Edits to a nanobody against a bacterial HTH arsR-type domain-containing protein

Target, a bacterial HTH arsR-type domain-containing protein: MSVGSYTCCSPSSKEAKQITFLLDLLKIVSEESRLRLLCILRQGEHCVCELMVHVEMSQSLISHHLKGLREAGVVTDEKRGLRVYYRLTEEGKRITNLLFSIYKKEA

Starting nanobody, numbered sequentially along the chain: QVQLVESGGGLVRTGGSLRLSCAASGSISGILSWKWYRQAPGLQREWIATIFITGRIDYASSVEGRFTGSRENEETVYLYLNNLEPEDTAVYYCEVYRLDDSRNYWGQGTQVTVSS

In silico complex, binder last:
């Protein structure tokens, strides 16, 4: 069977490399606790104590998931006084908005 | 396990340029970030740049505008050092964070020496 040539299927192409990067990004967002954190952070920045109230997770578990999101470049943090505040990066906003646009209710 | 090898260091004159490489091997799927650090003799290790899988790159203010990071593929990142000054002399290290085991991995470092 002969099919057209696709650049994304050429192992050395830029597009094939982008598929690998996309896979790793999808691994970070395909976890329920991290998606819940992203849902909250879409609404604005929060410190860990505020996140604990909304997602009902321990501080250690929240910090674990925030570390993954920060290492991926989806969230960033800033120390303000005694607290550390987390917010979405511009890339994080774009990714999160795209993900939650999939979750659309059809009329 | 991830193994990291930095390369591209050397001796260069003030105002010169170098390109450093960090090559990862082993279980490299799930690397979320590549970080560059440097350590001059007698000083604490200084963070320089982070290259994220999102394409975002963050830089320390001390190097912003002179150093540029880039990701070649899932195995290799570069750090372009431009307009080098003697105070940029240091051993430069690469670090990665891997999601699957929640661990950081370090390379052995590559020496950069900037002569006046």
């Amino acid at each position: 069977m002969s099919v057209g040539s696709y650049t994304c299927c050429s192992p050395s192409s830029k597009e094939a490399k982008q598929i690998t990067f996309l896979l790793d990004l999808l691994k970070i967002v395909s976890e329920e606790s991290r998606l819940r954190l992203l849902c909250i952070l879409r609404q604005g920045e929060h410190c860990v104590c505020e996140l604990m109230v909304h997602v009902e997770m321990s501080q250690s578990l929240i910090s674990h998931h925030l570390k993954g999101l920060r290492e991926a470049g989806v969230v960033t943090d800033e120390k303000r006084g005694l607290r550390v505040y987390y917010r979405l990066t511009e890339e994080g906003k774009r990714i999160t908005n795209l993900l939650f646009s999939i979750y659309k209710k059809e009329a | 396990q991830v193994q990291l090898v930095e390369s591209g260091g050397g001796l260069v004159r003030t105002g010169g340029s170098l390109r450093l490489s960090c090559a990862a091997s082993g279980s490299i799927s799930g690397i979320l970030s590549w970080k560059w650090y440097r350590q001059a003799p007698g000083l604490q290790r200084e963070w320089i740049a982070t290259i994220f899988i999102t394409g975002r790159i963050d830089y320390a203010s001390s190097v912003e505008g002179r150093f540029t990071g880039s990701r070649e593929n899932e195995e290799t990142v570069y750090l372009y050092l431009n307009n080098l000054e003697p105070e940029d002399t240091a051993v430069y290290y690469c670090e990665v964070y891997r999601l699957d085991d929640s661990r950081n991995y370090w390379g052995q470092g590559t020496q950069v020496t900037v002569s006046s």

All structures and binding effects described here are predicted by computation, not measured.

1. Problem: What does Y97M in CDR3 do? Solution: Predicted binding stays about the same. The binder's Tyr97 lies against the target's helical Lys67 and Glu71, whereas methionine only grazes Glu71. Small gains and losses elsewhere may even out, and the ring appears dispensable. The parent sequence stays.

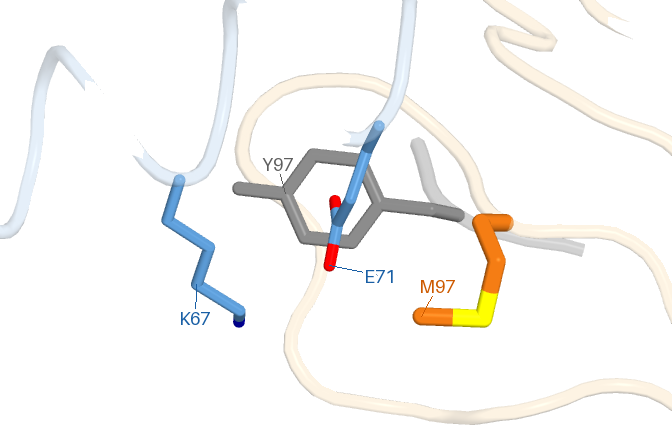
Y97M near the target's Lys67 and Glu71, with the old side chain gray, the new one orange and target residues blue. Dashes in these pictures mark polar contacts in a single prediction; the text follows the consensus of the predictions, so the two can differ.

2. Problem: How does the CDR2 mutant F52K fare? Solution: It is predicted to impair binding and is dropped. The binder's Phe52 covers the target's Glu71, Ala72 and Gly73, where a helix gives way to a loop. With lysine, no reliable placement emerges. A flexible, charged chain probably covers this patch less well than a flat ring.

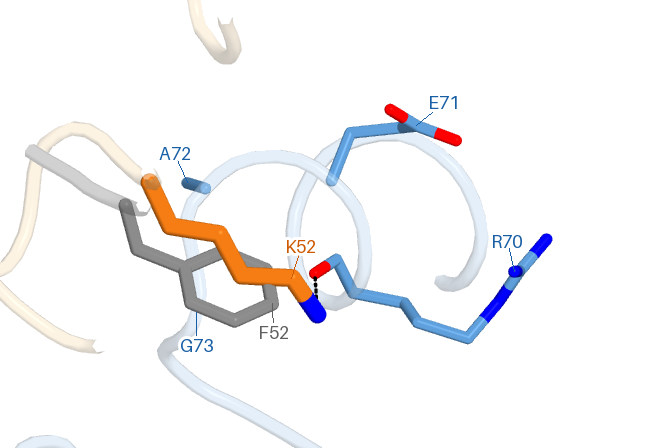
F52K beside the target's Arg70, Glu71, Ala72 and Gly73.

3. Problem: What follows from R56I in CDR2? Solution: The modelled interface deteriorates, so arginine stays. The binder's Arg56 rests on the target's Thr89 and Glu91, forming a salt bridge with the latter. Isoleucine only leans on Glu91, and the salt bridge from binder Glu72 to target Lys17 also disappears. A purely hydrophobic group may be a poor neighbour for Glu91.

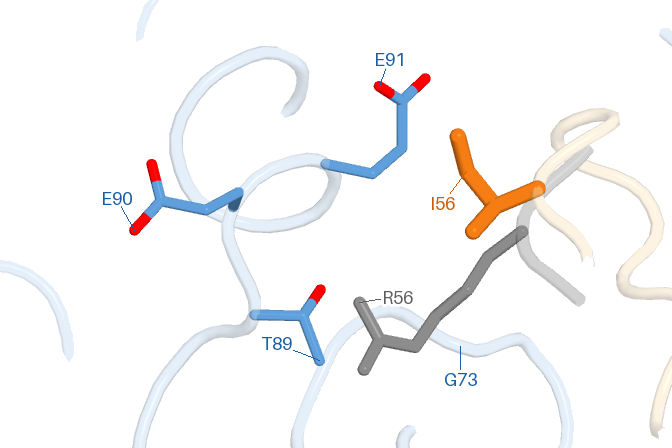
R56I with the target's Gly73, Thr89, Glu90 and Glu91.

4. Problem: Does I31F in CDR1 make a difference? Solution: It is expected neither to help nor to hurt, and is not kept. The binder's Ile31 just brushes the target's Asp24, and phenylalanine finds no lasting partner. This side chain seems peripheral to the interface.

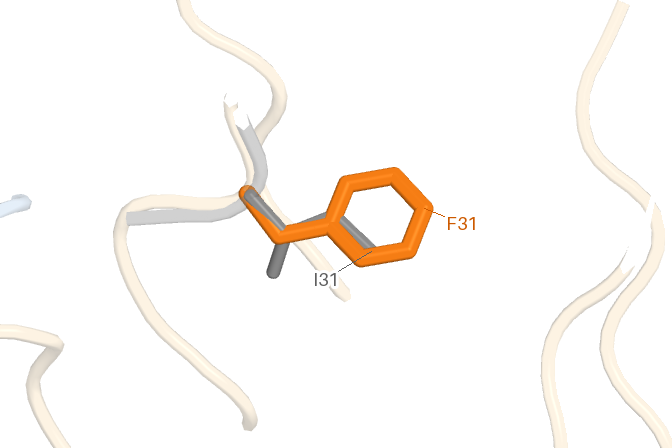
I31F, with no target residue close enough to be drawn.

5. Problem: What happens with S33T in CDR1? Solution: This mutant is expected to be a much weaker binder and is discarded. The binder's Ser33 hydrogen-bonds to the target's Glu71. Threonine retains the hydroxyl, yet the complex can no longer be modelled with confidence. Branching next to the backbone may crowd the site, though no contacts are available to confirm this.

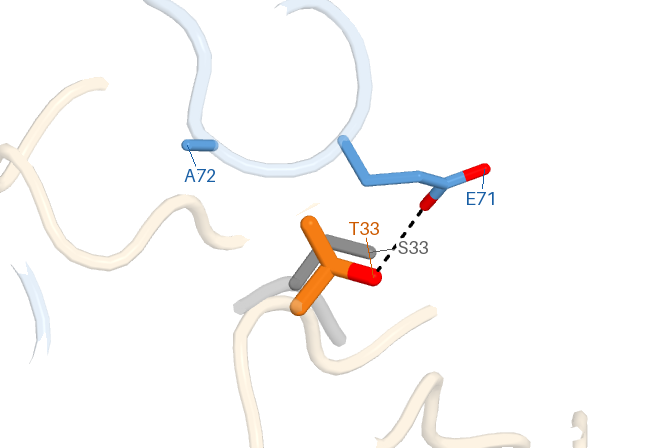
S33T near the target's Glu71 and Ala72.

6. Problem: How does the interface respond to L99D in CDR3? Solution: The edit is predicted to improve binding and enters the parent sequence. The binder's Leu99 sits against the target's Lys27 and Ile28; aspartate instead forms a salt bridge with the target's Arg34. Binder Leu32 also picks up target Ile28, and binder Thr54 gains a backbone hydrogen bond to target Ala72. An acid plausibly suits these basic surroundings better than leucine does.

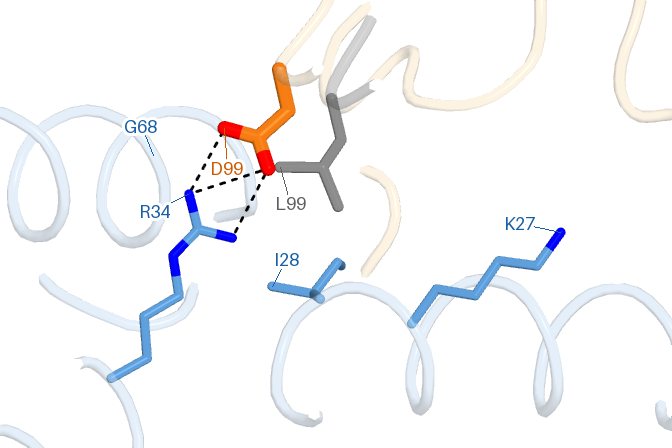
L99D among the target's Lys27, Ile28, Arg34 and Gly68.

7. Problem: What is the effect of L32K in CDR1? Solution: The modelled interface deteriorates sharply, and the edit is dropped. The binder's Leu32 nestles among the target's Ile28, Gly68, Glu71 and Ala72, while the lysine mutant has no dependable docking position. A long, charged chain is probably hard to accommodate in this largely nonpolar spot.

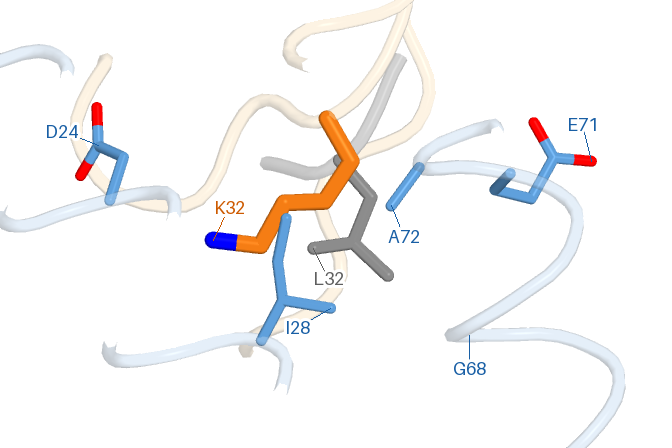
L32K with the target's Asp24, Ile28, Gly68, Glu71 and Ala72.

8. Problem: Where does Y97H in CDR3 lead? Solution: Predicted binding is essentially unchanged, so tyrosine remains. Histidine keeps the contact with the target's Glu71 but gives up Lys67. Binder Ser33 adds a hydrogen bond to the backbone of target Glu71, and binder Asp100 adds one to target His64, without net benefit. As with methionine, the position seems tolerant.

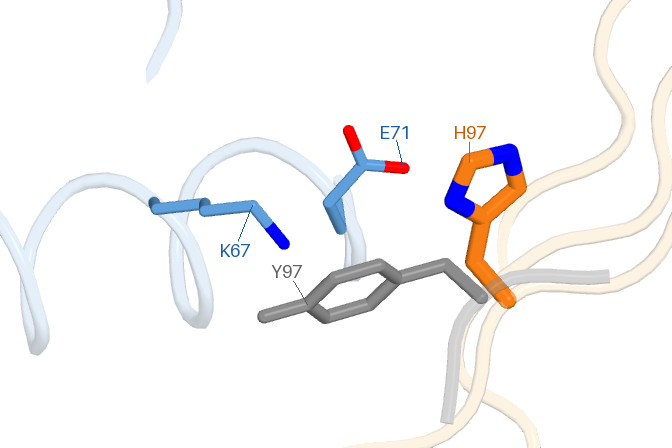
Y97H near the target's Lys67 and Glu71.

9. Problem: What does K35M in CDR1 bring? Solution: It is expected to hurt binding and is set aside. The binder's Lys35 forms a salt bridge with the target's Glu71, which methionine scarcely reaches. The two side chains are both long and flexible, so the missing charge is the likely cause.

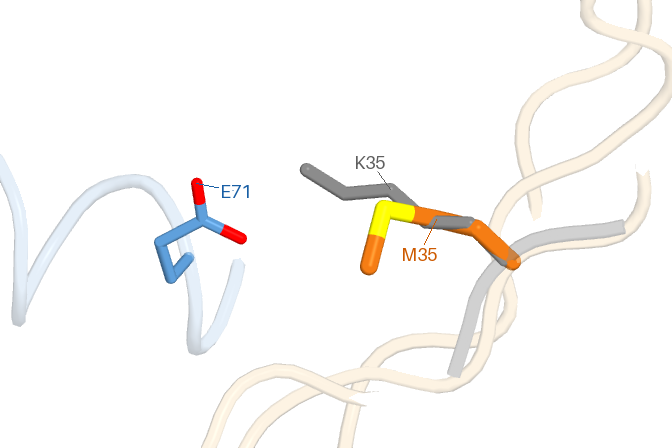
K35M opposite the target's Glu71.

10. Problem: How does R56H in CDR2 compare with the parent sequence? Solution: The modelled interface holds about level, and arginine is retained. Histidine touches the target's Glu91 but loses the salt bridge and the Thr89 contact, while binder Thr54 loses its hydrogen bonds to target Ala72. The salt bridge therefore looks optional. Histidine's polarity may explain why it is tolerated where isoleucine, in an earlier parent sequence, is not.

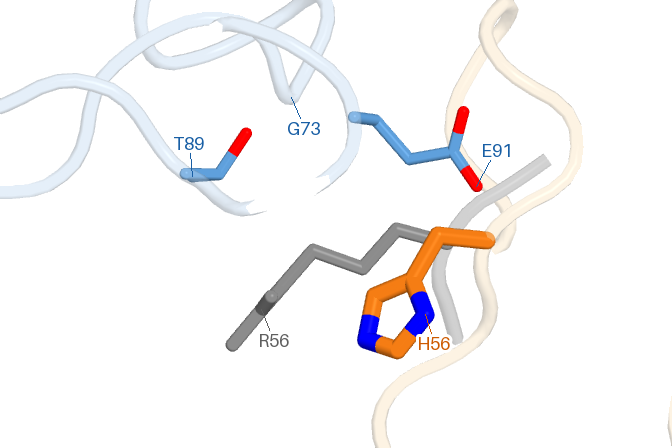
R56H with the target's Gly73, Thr89 and Glu91.

11. Problem: What comes of S33N in CDR1? Solution: The mutant is expected to be a stronger binder and becomes the parent sequence. Serine hydrogen-bonds to the side chain of the target's Glu71; asparagine bonds to both its side chain and its backbone. This double grip probably outweighs the backbone bond lost between binder Thr54 and target Ala72. Unlike threonine, asparagine offers its polar group without branching next to the backbone.

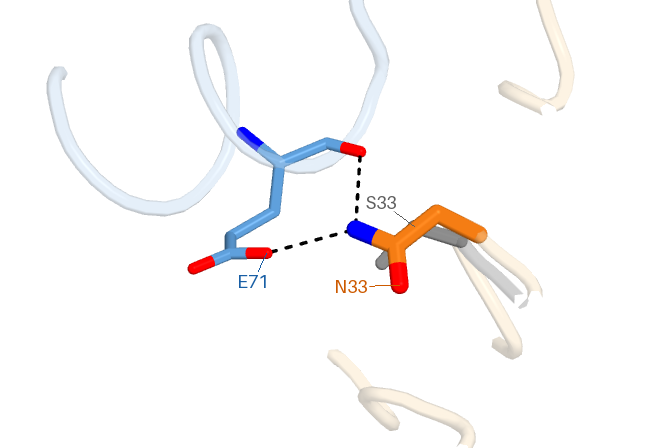
S33N beside the target's Glu71.

12. Problem: What does the CDR1 edit K35H do? Solution: It is predicted to impair binding, so lysine stays. The salt bridge to the target's Glu71 dwindles to a glancing contact. Histidine is shorter and mostly uncharged at neutral pH. Taken with methionine, this suggests that the position needs both reach and positive charge.

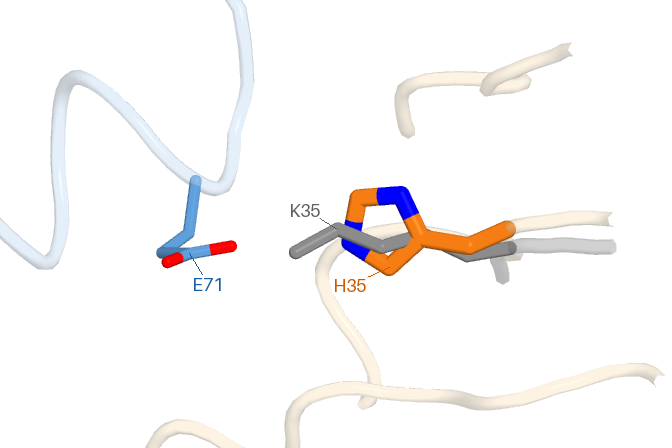
K35H opposite the target's Glu71.

13. Problem: How does F52Q in CDR2 turn out? Solution: It is expected to hurt binding greatly and is discarded. Where phenylalanine lies firmly on the target's Glu71, Ala72 and Gly73, glutamine only skims these residues and Arg70. Binder Thr54 also loses its hydrogen bond to the backbone of target Ala72. Since both neutral glutamine and charged lysine fall short, the missing ring is the likelier explanation than charge.

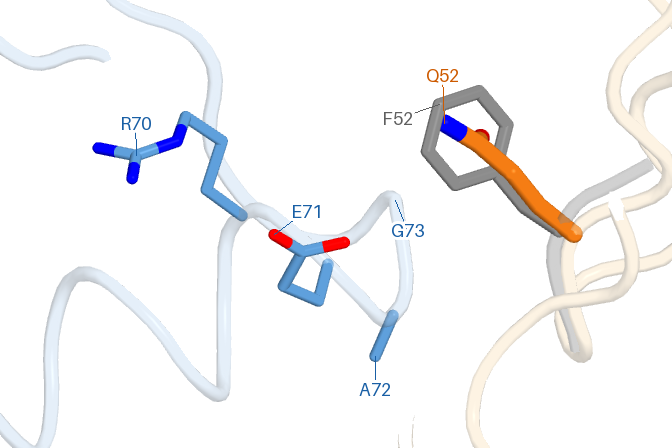
F52Q beside the target's Arg70, Glu71, Ala72 and Gly73.

14. Problem: And what of F52Y at the same position? Solution: Predicted binding hardly moves, and the parent sequence keeps phenylalanine. Tyrosine covers the same target residues, Glu71, Ala72 and Gly73. This supports the idea that an aromatic face is what counts, with the hydroxyl adding nothing evident.

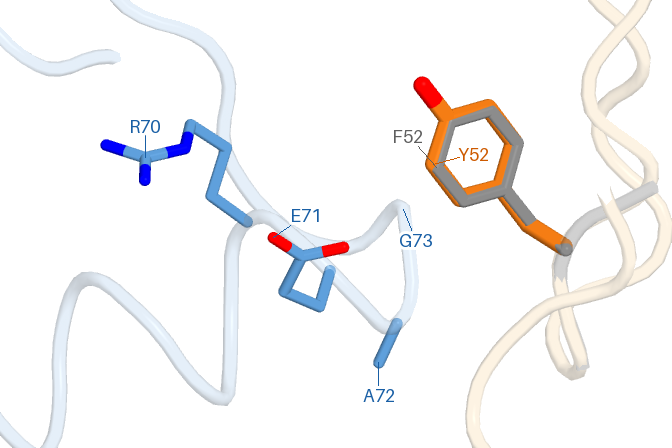
F52Y beside the target's Arg70, Glu71, Ala72 and Gly73.

15. Problem: What results from L32A in CDR1? Solution: The modelled interface improves, and the edit is carried forward. Alanine keeps leucine's contacts with the target's Glu71 and Ala72 but releases Ile28 and Gly68. The backbone of binder Gly30 now hydrogen-bonds to target Asp24, and binder Ile53 trades target Ile28 for Phe21 and Leu25. Binder Arg71 loses a salt bridge to target Asp24, and binder Thr54 its hydrogen bond to target Ala72. A small nonpolar residue may let the loops settle more favorably, which also fits the result with lysine.

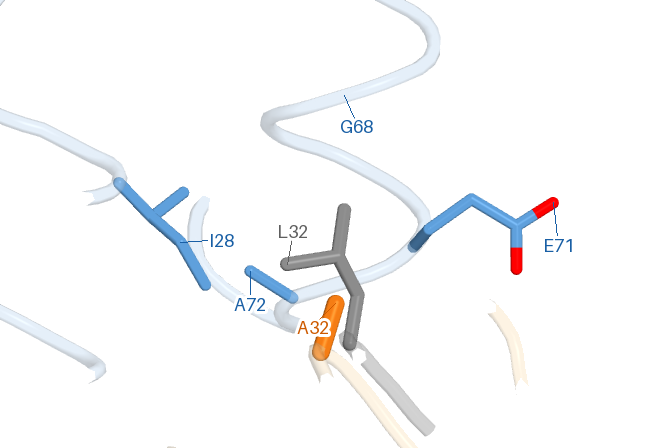
L32A among the target's Ile28, Gly68, Glu71 and Ala72.

16. Problem: How does I53T in CDR2 fare? Solution: This mutant is expected to be a far weaker binder and is dropped. The binder's Ile53 presses into the target's Phe21, Asp24, Leu25 and Ala72; with threonine, the arrangement of the complex becomes uncertain. A smaller, polar side chain probably fills this mostly hydrophobic patch poorly.

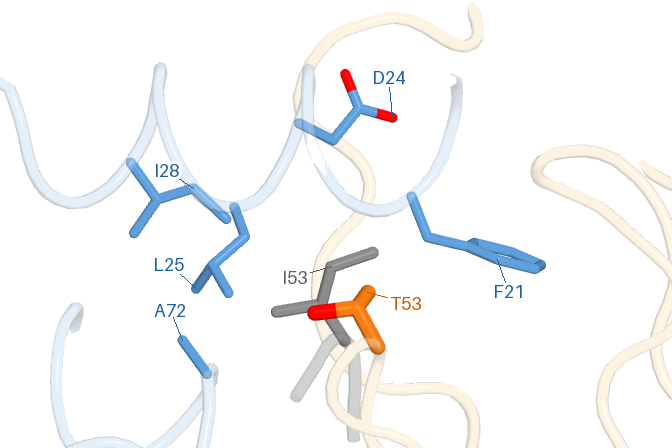
I53T, laid onto the earlier design's pose, with the target's Phe21, Asp24, Leu25, Ile28 and Ala72.

The best design carries L99D, S33N and L32A. It is expected to be a much stronger binder than the starting nanobody, and its interface is modelled with confidence.

Final sequence: QVQLVESGGGLVRTGGSLRLSCAASGSISGIANWKWYRQAPGLQREWIATIFITGRIDYASSVEGRFTGSRENEETVYLYLNNLEPEDTAVYYCEVYRDDDSRNYWGQGTQVTVSS

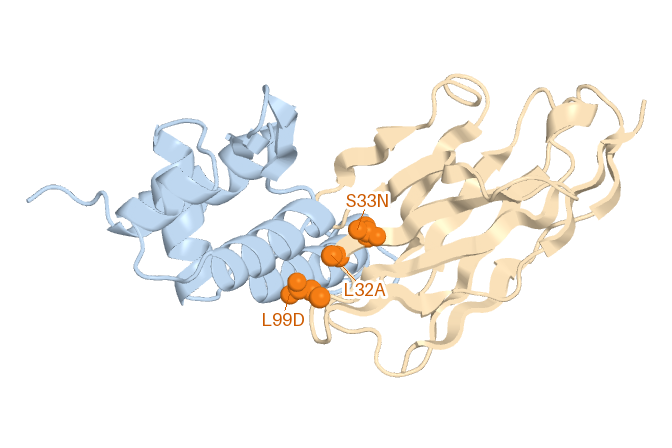
The whole final complex, with the target pale blue, the binder pale orange and side chains that differ from the start as orange spheres.

What does this target want from a binder? The predictions favor surrounding its Glu71 with polar partners: asparagine at binder position 33 for paired hydrogen bonds, and lysine at 35 for a salt bridge. They favor an aromatic ring at 52 over the target's Glu71 to Gly73, hydrophobic isoleucine at 53 against its Phe21 and Leu25, and small alanine at 32 beside its Ala72. Aspartate at binder position 99 complements the target's Arg34, while arginine or histidine at 56 suits its Glu91. Binder positions 31 and 97 tolerate the substitutions tried.

The predictions argue against lysine at binder position 32, threonine at 33 or 53, methionine or histidine at 35, flexible polar chains at 52, and isoleucine at 56.